# Reading a nanobody interface, one substitution at a time

The target is a DUF4833 domain-containing protein from Flavobacterium; the stretch shown may be one domain of it.

Target sequence: MKKIWFLLFVSLSMQAQKGYPTPTITDNHLFYIQHSKNHNTFVYEANFDDSKFDDAEPIKIHRVAYTKGGVKEELTKIQRKLAYGVDVRKLKENHYEFTLVSYPDKKLYLELGPKDKPQVKTVVNGKKMILARMYLSMEESKSIKPKVEYIDFYGIDPETKKEIKERFFMK

The binder is a nanobody, a single antibody domain that binds mainly through three loops, CDR1, CDR2 and CDR3.

Starting binder sequence: EVKLVESGGGLVQPGGSLRLSCAASGSISSLLAVGWYRQTPGKQRDLVADIKIDGGTDYGDSVKGRFTISRDNTKNTVYLQMNSLKPEDTAVYYCYGFRLFDDDYWGQGTQVTVSS

Here is the predicted structure of the unmutated complex.
Amino acid sequence: MKKIWFLLFVSLSMQAQKGYPTPTITDNHLFYIQHSKNHNTFVYEANFDDSKFDDAEPIKIHRVAYTKGGVKEELTKIQRKLAYGVDVRKLKENHYEFTLVSYPDKKLYLELGPKDKPQVKTVVNGKKMILARMYLSMEESKSIKPKVEYIDFYGIDPETKKEIKERFFMK
Amino acid sequence: EVKLVESGGGLVQPGGSLRLSCAASGSISSLLAVGWYRQTPGKQRDLVADIKIDGGTDYGDSVKGRFTISRDNTKNTVYLQMNSLKPEDTAVYYCYGFRLFDDDYWGQGTQVTVSS
């Protein structure tokens, strides 16, 4: 009973937030971000072809714009620089450490998973996950830099293969 | 909510000048950046210029040296001075406002036509 409920709960939690566009999942899909300030979905994809990442730009990012019926759009230059872009450091062949430009303290790891499929690994609250999506809950504020209350990380436990969710509270 | 309204577009001969204005309904100092993008039919919006809250500016390669962006906080307005206009500058010009994690703030656009 508890195991069955857990599977149902985790499966439901892997769906996009209610009222947000769900991105098309491609072979190079990594994860996506949604947050409380707007209803767009920000999609992160591997720049991966022929079993190799592009070292200069291993991660591509686009927006799925809610107000335009889910149209795929490029980010503006300043959105890449200040909000949704990534800073990437190559560790070794097909292995990168990266951070979100807006959250530089959180390390994420781009690698190849089973069957050489690109994936992102991280650790949240001491638990390893293959990242699927993030939801950022921000304060209602008109400030230039709104405070993030918490981040919900959704992913797969790499050992059990079960869907997991970890809420991380910002300080 | 910030509402952006452009003005100053029109028809001009090559080599001419125009000044675009973008007036904000809210405080322009609440935006991390304000700028101008332009779009021709069938293409993506391209950066023309932006000015950040710290005063830093950025320009698209094709307009650098000809266009100047400026901000007047007392008038709650951002200006784009366009000099030495070329037919290739013909486009709809959109004011753009950026605040971290908000949805994009776009004006309705103003047409600039440079025709010989």

Residues are numbered sequentially along each chain as shown, not by an antibody scheme.

The site on the target combines a helical stretch (K77, I78, Q79, L82, A83, Y84), strand residues (H35, R63, M138) and loops (K37, N38, N40, T67, T76, S102, and K142 through P146). It offers greasy patches with many positive charges around them.

In the starting model, binder CDR3 does much of the work. F98 lies against target I78, Q79 and L82, while F101 sits among H35, K37, A83, Y84, S102 and M138. Binder D102 and D104 form salt bridges with target K37 and R63, and D58 in CDR2 forms one with K77. Y96 hydrogen-bonds to T76, and L32 in CDR1 rests on I144.

The structures are computed, and every effect on binding given here is likewise read from how a structure prediction model scores the interface; nothing was measured. At each step, the substitutions are made in the template, the best design so far. Try to answer each question before reading on.

## Step 1: V34M and L100K

Do V34M and L100K together leave the binding affinity of the binder intact?

Prediction: No, affinity actually increases, by a large margin. Both substitutions enter the template.

Position 34 is in CDR1 and has no steady contact with the target, as valine or as methionine. Position 100 is in CDR3, where leucine packs against target A83 and K145. The new lysine only grazes I144 and P146 in this model. These contacts do not explain the gain, and because the two changes arrive together, neither can claim it.

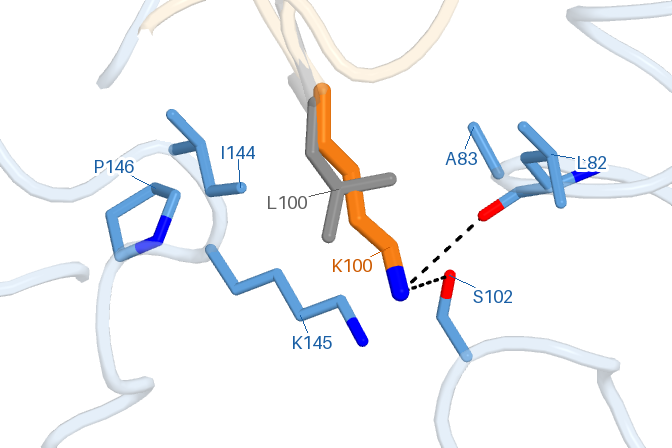
Close-up of L100K near target residues L82, A83, S102, I144, K145 and P146, with the old side chain gray, the new one orange and the target blue. Dashes in these pictures mark polar contacts in a single prediction; the text follows the consensus of the predictions, so the two can differ.

## Step 2: S29G and F101I

Would S29G and F101I likely compromise the hold of the binder on the target?

Prediction: Yes, likely compromising it. The template stays as it is.

S29, in CDR1, has only a slight contact with target I144, and glycine has none. F101, in CDR3, packs on K37, M138 and P146 in the template. With isoleucine there, the whole binder is modelled in a shifted pose, and I101 lies against Y109, K121 and T122 instead. Binder F98 loses L82, and D104 loses its hydrogen bond to Q79. Isoleucine has no aromatic ring, which may weaken the original anchoring, but the pair is not separated here.

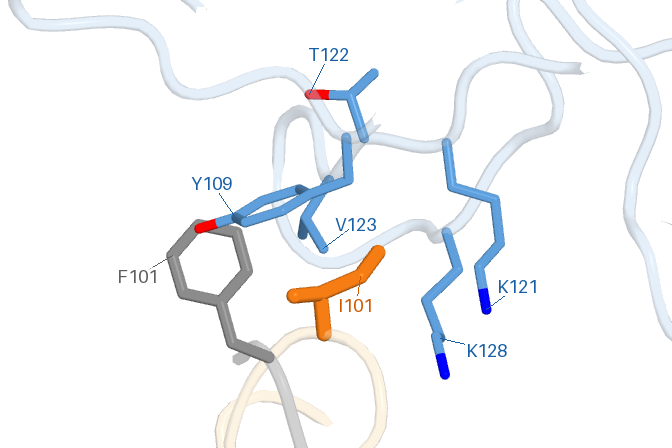
Close-up of F101I, with the old binder laid onto the new pose, near target residues Y109, K121, T122, V123 and K128.

## Step 3: K52T

Could you possibly give me your verdict on K52T: a help, a hindrance, or neither for binding the target?

Prediction: A help. T52 joins the template.

Position 52 is in CDR2. The lysine there sits close to target K81, and two positive charges repel. Threonine is neutral and touches I78 and L82 only lightly. Binder D58 also regains its salt bridge with K77 in the new model. Relief from the like charge is a plausible reason for the gain.

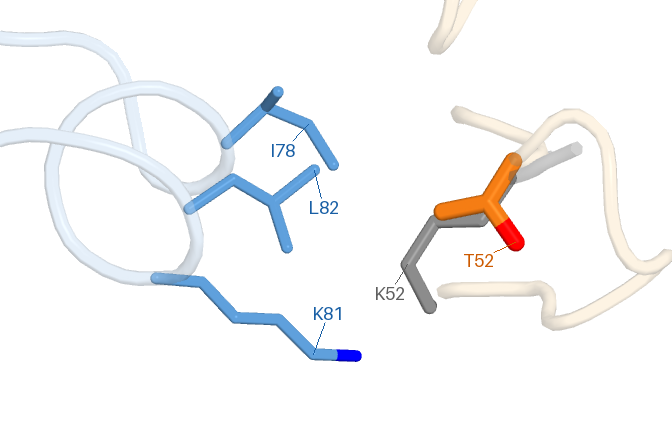
Close-up of K52T near target residues I78, K81 and L82.

## Step 4: Y96Q

Does Y96Q improve binding to the target?

Prediction: No, it makes binding much worse. Y96 stays in the template.

Y96, in CDR3, both packs on target T76 and hydrogen-bonds to it. Glutamine still packs on T76, but the hydrogen bond is gone. Glutamine is polar, yet it lacks the aromatic ring, so the packing that remains is probably a poorer substitute.

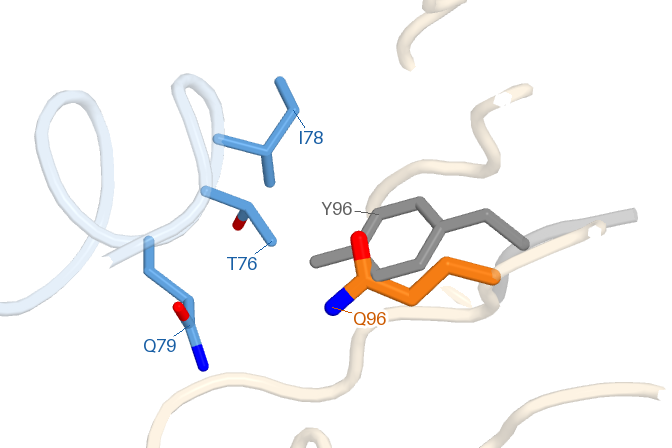
Close-up of Y96Q near target residues T76, I78 and Q79.

## Step 5: F101L

Does F101L leave the binding affinity of the binder intact?

Prediction: No, affinity drops sharply. The template keeps F101.

In the template, F101 packs on target H35, K37, A83, Y84, M138 and P146, and its backbone hydrogen-bonds to N38. Leucine keeps only H35, K37 and M138. Nearby, K100 loses its contacts with L82, A83 and S102. There are gains: Y37 hydrogen-bonds to the backbone of K77, D50 forms a salt bridge with K81, and D102 hydrogen-bonds to N38. They do not appear to compensate. Leucine is greasy but smaller and not aromatic, so it probably fills this pocket less well.

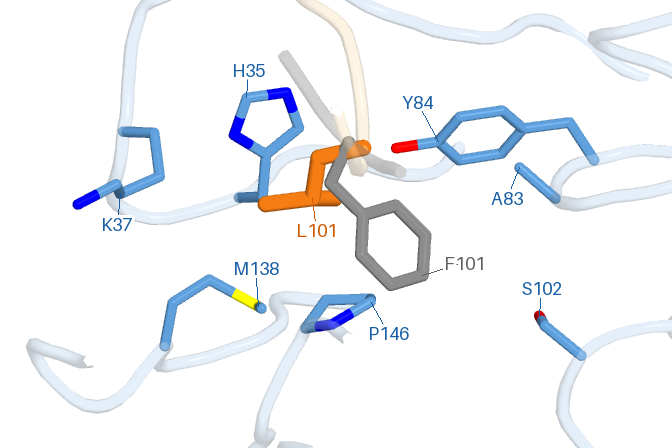
Close-up of F101L near target residues H35, K37, A83, Y84, S102, M138 and P146.

## Step 6: Y96T

Would Y96T likely compromise the hold of the binder on the target?

Prediction: Yes, likely compromising it. The template is unchanged.

This is the CDR3 position from step 4, now with a much smaller side chain. Threonine makes no steady contact with the target, so both the packing on T76 and the hydrogen bond to it disappear. Losing that hydrogen bond is common to glutamine and threonine, and may be part of the cost. The contacts do not explain why glutamine, which keeps more of them, is predicted to fare worse.

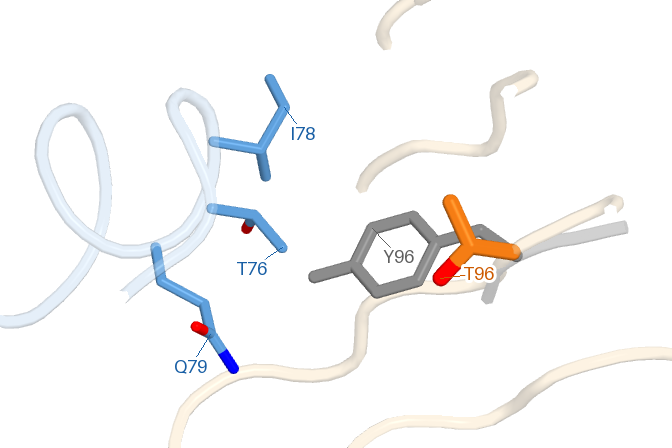
Close-up of Y96T near target residues T76, I78 and Q79.

## Step 7: I28L

Could you possibly give me your verdict on I28L: a help, a hindrance, or neither for binding the target?

Prediction: A help. L28 is carried forward in the template.

Position 28 is in CDR1, where isoleucine packs on target K142. Leucine packs on the same residue. The two side chains are equally greasy and differ only in shape, so the listed contacts leave the gain unexplained.

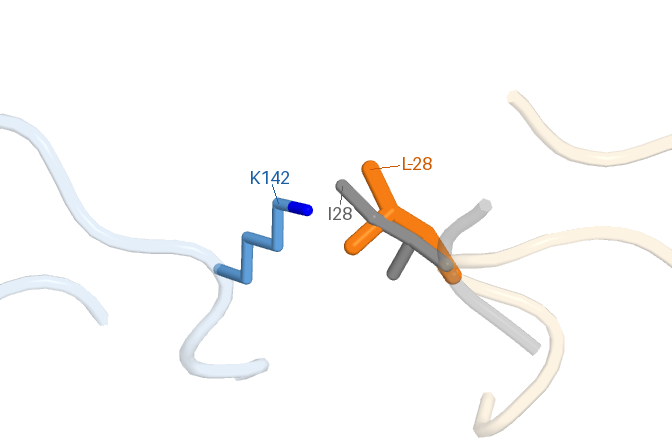
Close-up of I28L near target residue K142.

## Step 8: Y96S and D103E

Do Y96S and D103E improve binding to the target?

Prediction: No, they make binding much worse. Neither is kept.

Both positions are in CDR3. Y96 packs on target T76 and I78 and hydrogen-bonds to T76; serine has no steady contact. D103 hydrogen-bonds to N40, whereas the longer glutamate, with the same charge, only brushes N38. Elsewhere, L32 loses K145 and F98 loses A83. Serine is too small to replace the tyrosine ring, which probably contributes, but the share owed to D103E is unknown.

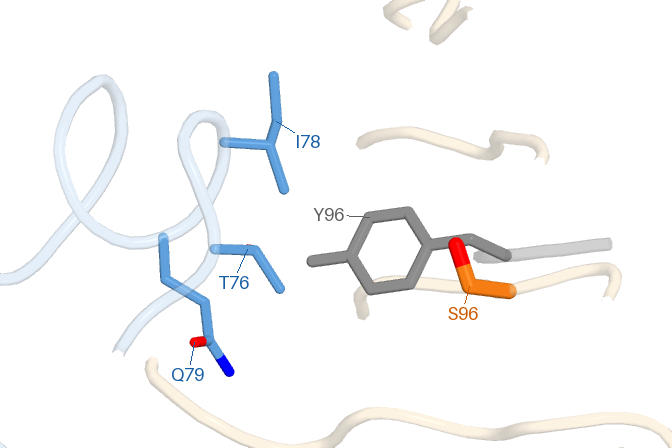
Close-up of Y96S near target residues T76, I78 and Q79.

## Step 9: S30L and L32V

Do S30L and L32V leave the binding affinity of the binder intact?

Prediction: No, affinity drops. The template keeps S30 and L32.

Both positions are in CDR1. Residue 30 touches target I144 only lightly, as serine or as leucine. L32 packs on I144 and K145, while valine keeps I144 alone. In CDR3, K100 loses its hydrogen bond to the backbone of L82, and F101 loses P146. Valine is shorter than leucine, which may account for the lost reach to K145, though the pair leaves the blame undivided.

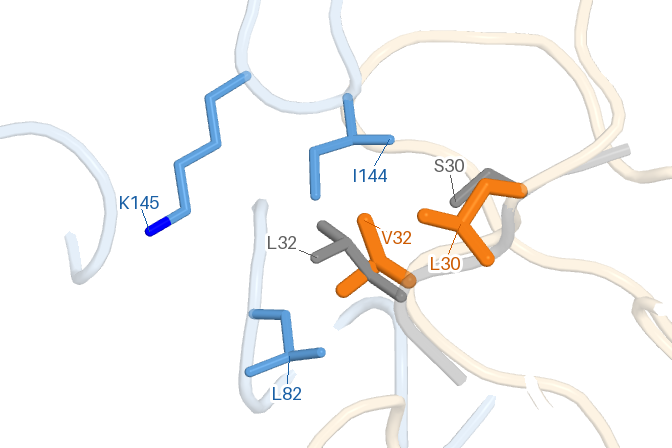
Close-up of L32V and S30L near target residues L82, I144 and K145.

## Step 10: D50M and F101V

Would D50M and F101V likely compromise the hold of the binder on the target?

Prediction: Yes, likely compromising it severely. The template is unchanged.

D50, in CDR2, packs on target I78. F101 has its broad set of partners, H35, K37, Y84, S102, M138 and P146, plus the backbone hydrogen bond to N38. With both residues replaced, the model no longer places the binder reliably, so new contacts cannot be read. Valine is smaller than phenylalanine and has no ring, which may matter, but D50M could contribute too.

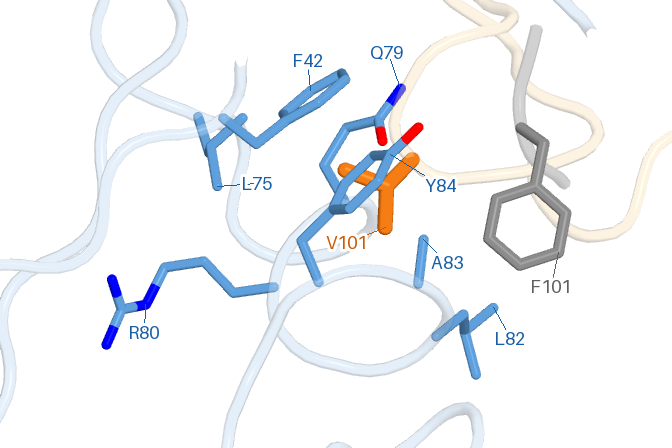
Close-up of F101V, with the variant laid onto the earlier design's pose, near target residues F42, L75, Q79, R80, L82, A83 and Y84.

## Step 11: F101Y

Could you possibly give me your verdict on F101Y: a help, a hindrance, or neither for binding the target?

Prediction: A hindrance. F101 remains in the template.

Tyrosine keeps the ring and adds a hydroxyl group. It still packs on target K37, M138 and P146, but loses H35, Y84 and S102 as packing partners, and its backbone hydrogen bond moves from N38 to Y84. Binder D50 gains a salt bridge with K81, I53 packs on I144, and K100 hydrogen-bonds to the backbone of S141. In exchange, L28 loses K142, and R99 loses its hydrogen bonds to the backbones of K142 and S143. The added polar group probably suits this position less well than a plain ring.

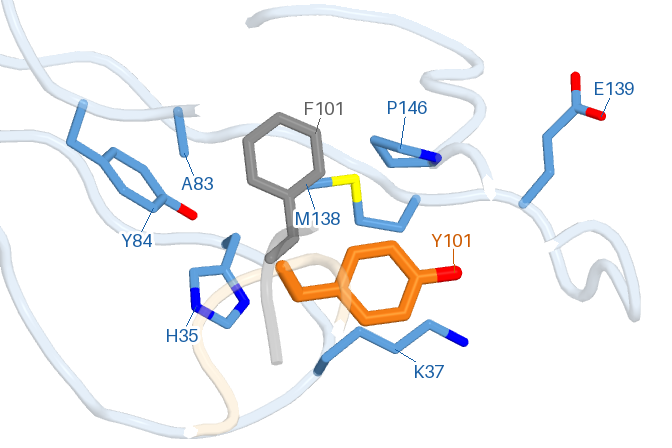
Close-up of F101Y near target residues H35, K37, A83, Y84, M138, E139 and P146.

## Step 12: K100L

Does K100L improve binding to the target?

Prediction: No, it's roughly neutral. The template keeps K100.

In the current model, K100 hydrogen-bonds to the backbone of target L82 and to S102, packs on A83, and shares a backbone-to-backbone hydrogen bond with I144. Leucine gives up those hydrogen bonds and packs on A83, K145 and P146. Greasy packing probably offsets the lost polar contacts. The result also bears on step 1: lysine at 100 shows no clear advantage here, so V34M may have mattered there, though it is never tested alone.

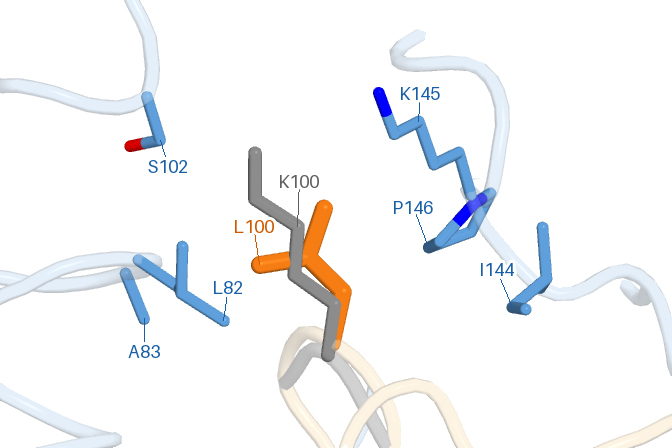
Close-up of K100L near target residues L82, A83, S102, I144, K145 and P146.

## Step 13: L28F and K100N

Do L28F and K100N leave the binding affinity of the binder intact?

Prediction: No, affinity drops. Neither substitution is kept.

In CDR1, L28 packs on target K142, but phenylalanine finds no steady contact. In CDR3, asparagine loses the hydrogen bonds of K100 and its packing on A83, and packs only on P146. S30 gains I144, F101 gains V148, and D102 gains a hydrogen bond to H35. L32 loses K145, F98 loses A83, and R99 loses its hydrogen bond to the backbone of K142. Asparagine is short and polar, so it may offer neither lysine's reach nor leucine's greasy surface; the effect of L28F remains mixed in.

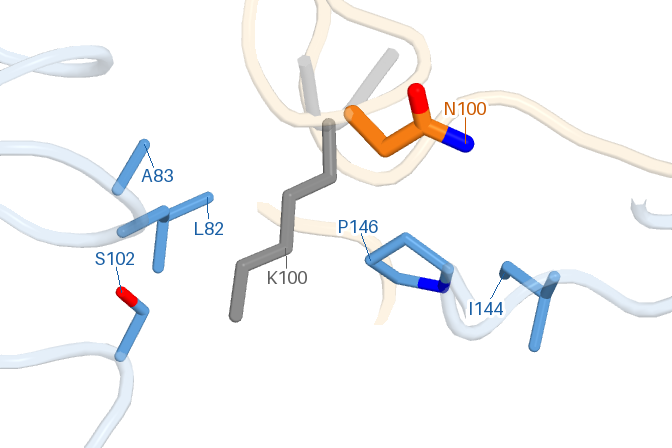
Close-up of K100N near target residues L82, A83, S102, I144 and P146.

## Step 14: D58E and D104N

Would D58E and D104N likely compromise the hold of the binder on the target?

Prediction: Yes, likely compromising it badly. Both aspartates stay in the template.

In CDR2, glutamate at 58 keeps the salt bridge with target K77 and adds one with K81. In CDR3, D104 forms a salt bridge with R63 and a hydrogen bond to Q79, while asparagine merely skims both. D50 gains a salt bridge with K81, T52 packs on L82, and D102 hydrogen-bonds to N38. L28 loses K142, L32 loses K145, and Y37 loses T76. Asparagine carries no charge to pair with R63, a likely part of the cost, although this step does not isolate it.

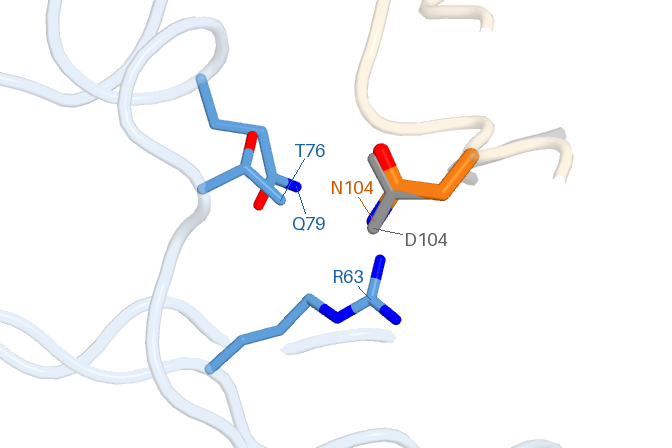
Close-up of D104N near target residues R63, T76 and Q79.

## Step 15: D104L

Could you possibly give me your verdict on D104L: a help, a hindrance, or neither for binding the target?

Prediction: A hindrance, and a large one. D104 stays in the template.

Now position 104 changes alone. Leucine packs on target Q79 but loses the salt bridge with R63 and the hydrogen bond to Q79. L32 gains L82, while Y96 loses both its contacts with T76 and F98 loses A83. A greasy side chain cannot balance the charge of R63, which probably explains much of the drop.

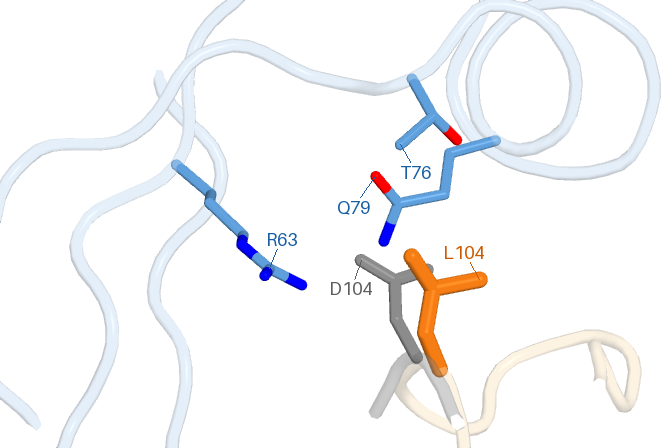
Close-up of D104L near target residues R63, T76 and Q79.

## Step 16: F101W and D104R

Do F101W and D104R improve binding to the target?

Prediction: No, they make binding much worse. The template is unchanged.

Both CDR3 positions have strong connections to lose: F101 its packing and backbone hydrogen bond to target N38, D104 its salt bridge with R63 and hydrogen bond to Q79. The modelled placement is too uncertain to show what replaces them. Arginine puts a positive charge where the partner is already positive, a likely problem. Whether the larger tryptophan ring also hurts cannot be told from this pair.

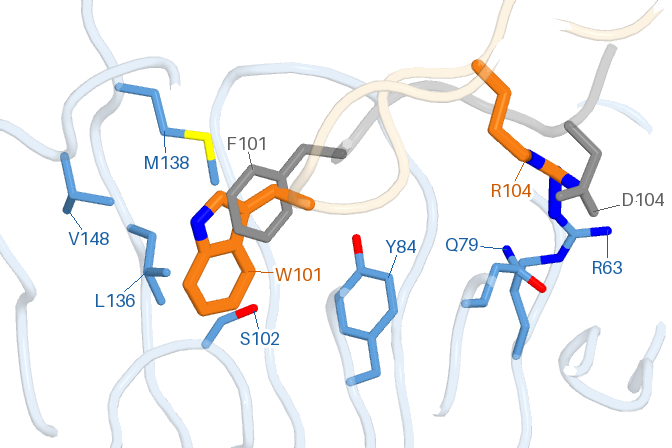
Close-up of F101W and D104R near target residues R63, Q79, Y84, S102, L136, M138 and V148.

## Step 17: F101G

Does F101G leave the binding affinity of the binder intact?

Prediction: No, affinity drops. The template keeps F101.

Glycine removes the side chain, and with it all packing on target H35, K37, Y84, S102, M138 and P146. The backbone hydrogen bond to N38 survives, and K100 loses A83. That backbone bond alone is apparently not enough; the missing ring probably matters. The contacts do not show why the loss is milder than with leucine.

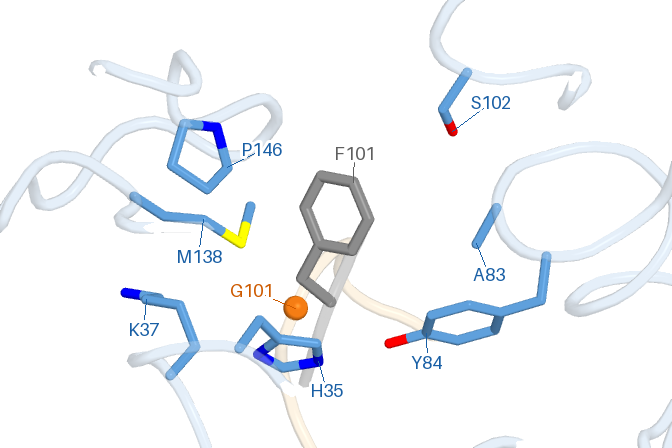
Close-up of F101G near target residues H35, K37, A83, Y84, S102, M138 and P146.

## Step 18: F98M

Would F98M likely compromise the hold of the binder on the target?

Prediction: Yes, likely compromising it. F98 stays in the template.

F98, in CDR3, packs on target I78, Q79, L82 and A83. Methionine keeps the first three and loses A83. D50 gains a salt bridge with K81, and K100 gains hydrogen bonds to the backbones of S141 and S143. L28 loses K142, Y37 loses T76, and R99 loses its hydrogen bond to the backbone of K142. Methionine is greasy but has no ring, so it probably covers this helix less well.

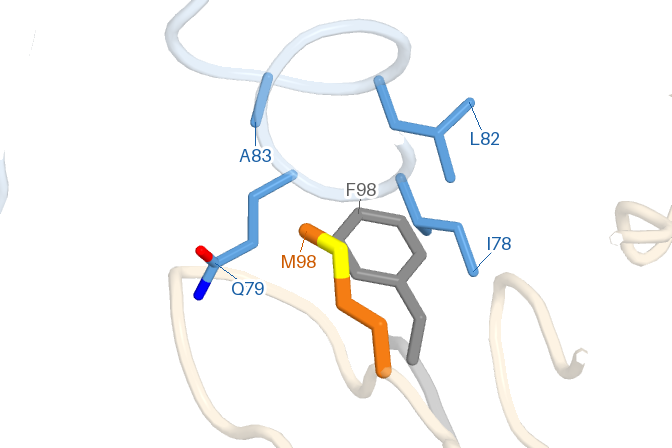
Close-up of F98M near target residues I78, Q79, L82 and A83.

## The final design

The best design is the template as it stands after step 7, with I28L, V34M, K52T and L100K. It is predicted to bind far better than the starting design.

Final binder sequence: EVKLVESGGGLVQPGGSLRLSCAASGSLSSLLAMGWYRQTPGKQRDLVADITIDGGTDYGDSVKGRFTISRDNTKNTVYLQMNSLKPEDTAVYYCYGFRKFDDDYWGQGTQVTVSS

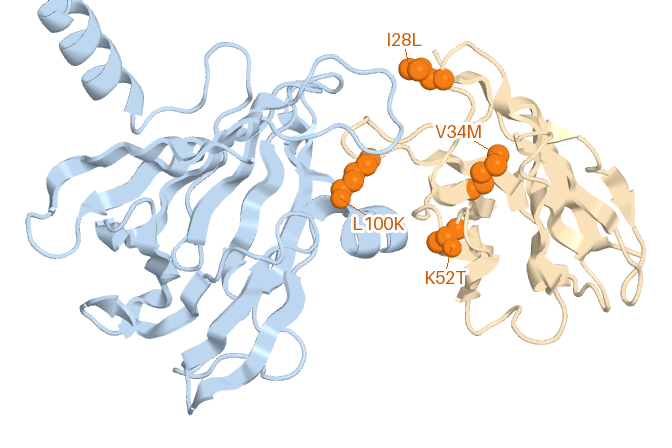
The whole final complex, with the target pale blue, the binder pale orange, and the side chains that differ from the start shown as orange spheres.

## What this target wants from a binder

The predictions favor a CDR3 that combines aromatic rings with well-placed negative charge. Position 101 favors phenylalanine: leucine, tyrosine and glycine each lower predicted binding alone, and isoleucine, valine and tryptophan appear only in losing pairs. Position 98 also favors phenylalanine over methionine, against the helix around I78 and L82. Position 96 favors tyrosine, which packs on T76 and hydrogen-bonds to it; glutamine and threonine both fall short, as does serine in a pair.

Position 104 favors aspartate, facing R63. Leucine there is costly alone, and asparagine and arginine appear only in pairs that fare much worse. Keeping D58 opposite K77 is sensible, but its exchange for glutamate is never tested alone, and the same caution covers D50 and D103.

Around the edges, the predictions favor avoiding positive charge near K81, as threonine over lysine at 52 suggests. They also favor leucine over isoleucine at 28, for reasons the contacts do not reveal. Position 100 tolerates lysine or leucine about equally, while asparagine is doubtful. Methionine at 34 comes with a large predicted gain, but its own share is unsettled, as are the separate roles of S30 and L32.

The broader lesson is to match each side chain to its neighbor: rings over the greasy patches, negative charge toward lysine and arginine. Counting contacts is not enough, since several losing substitutions gain new ones.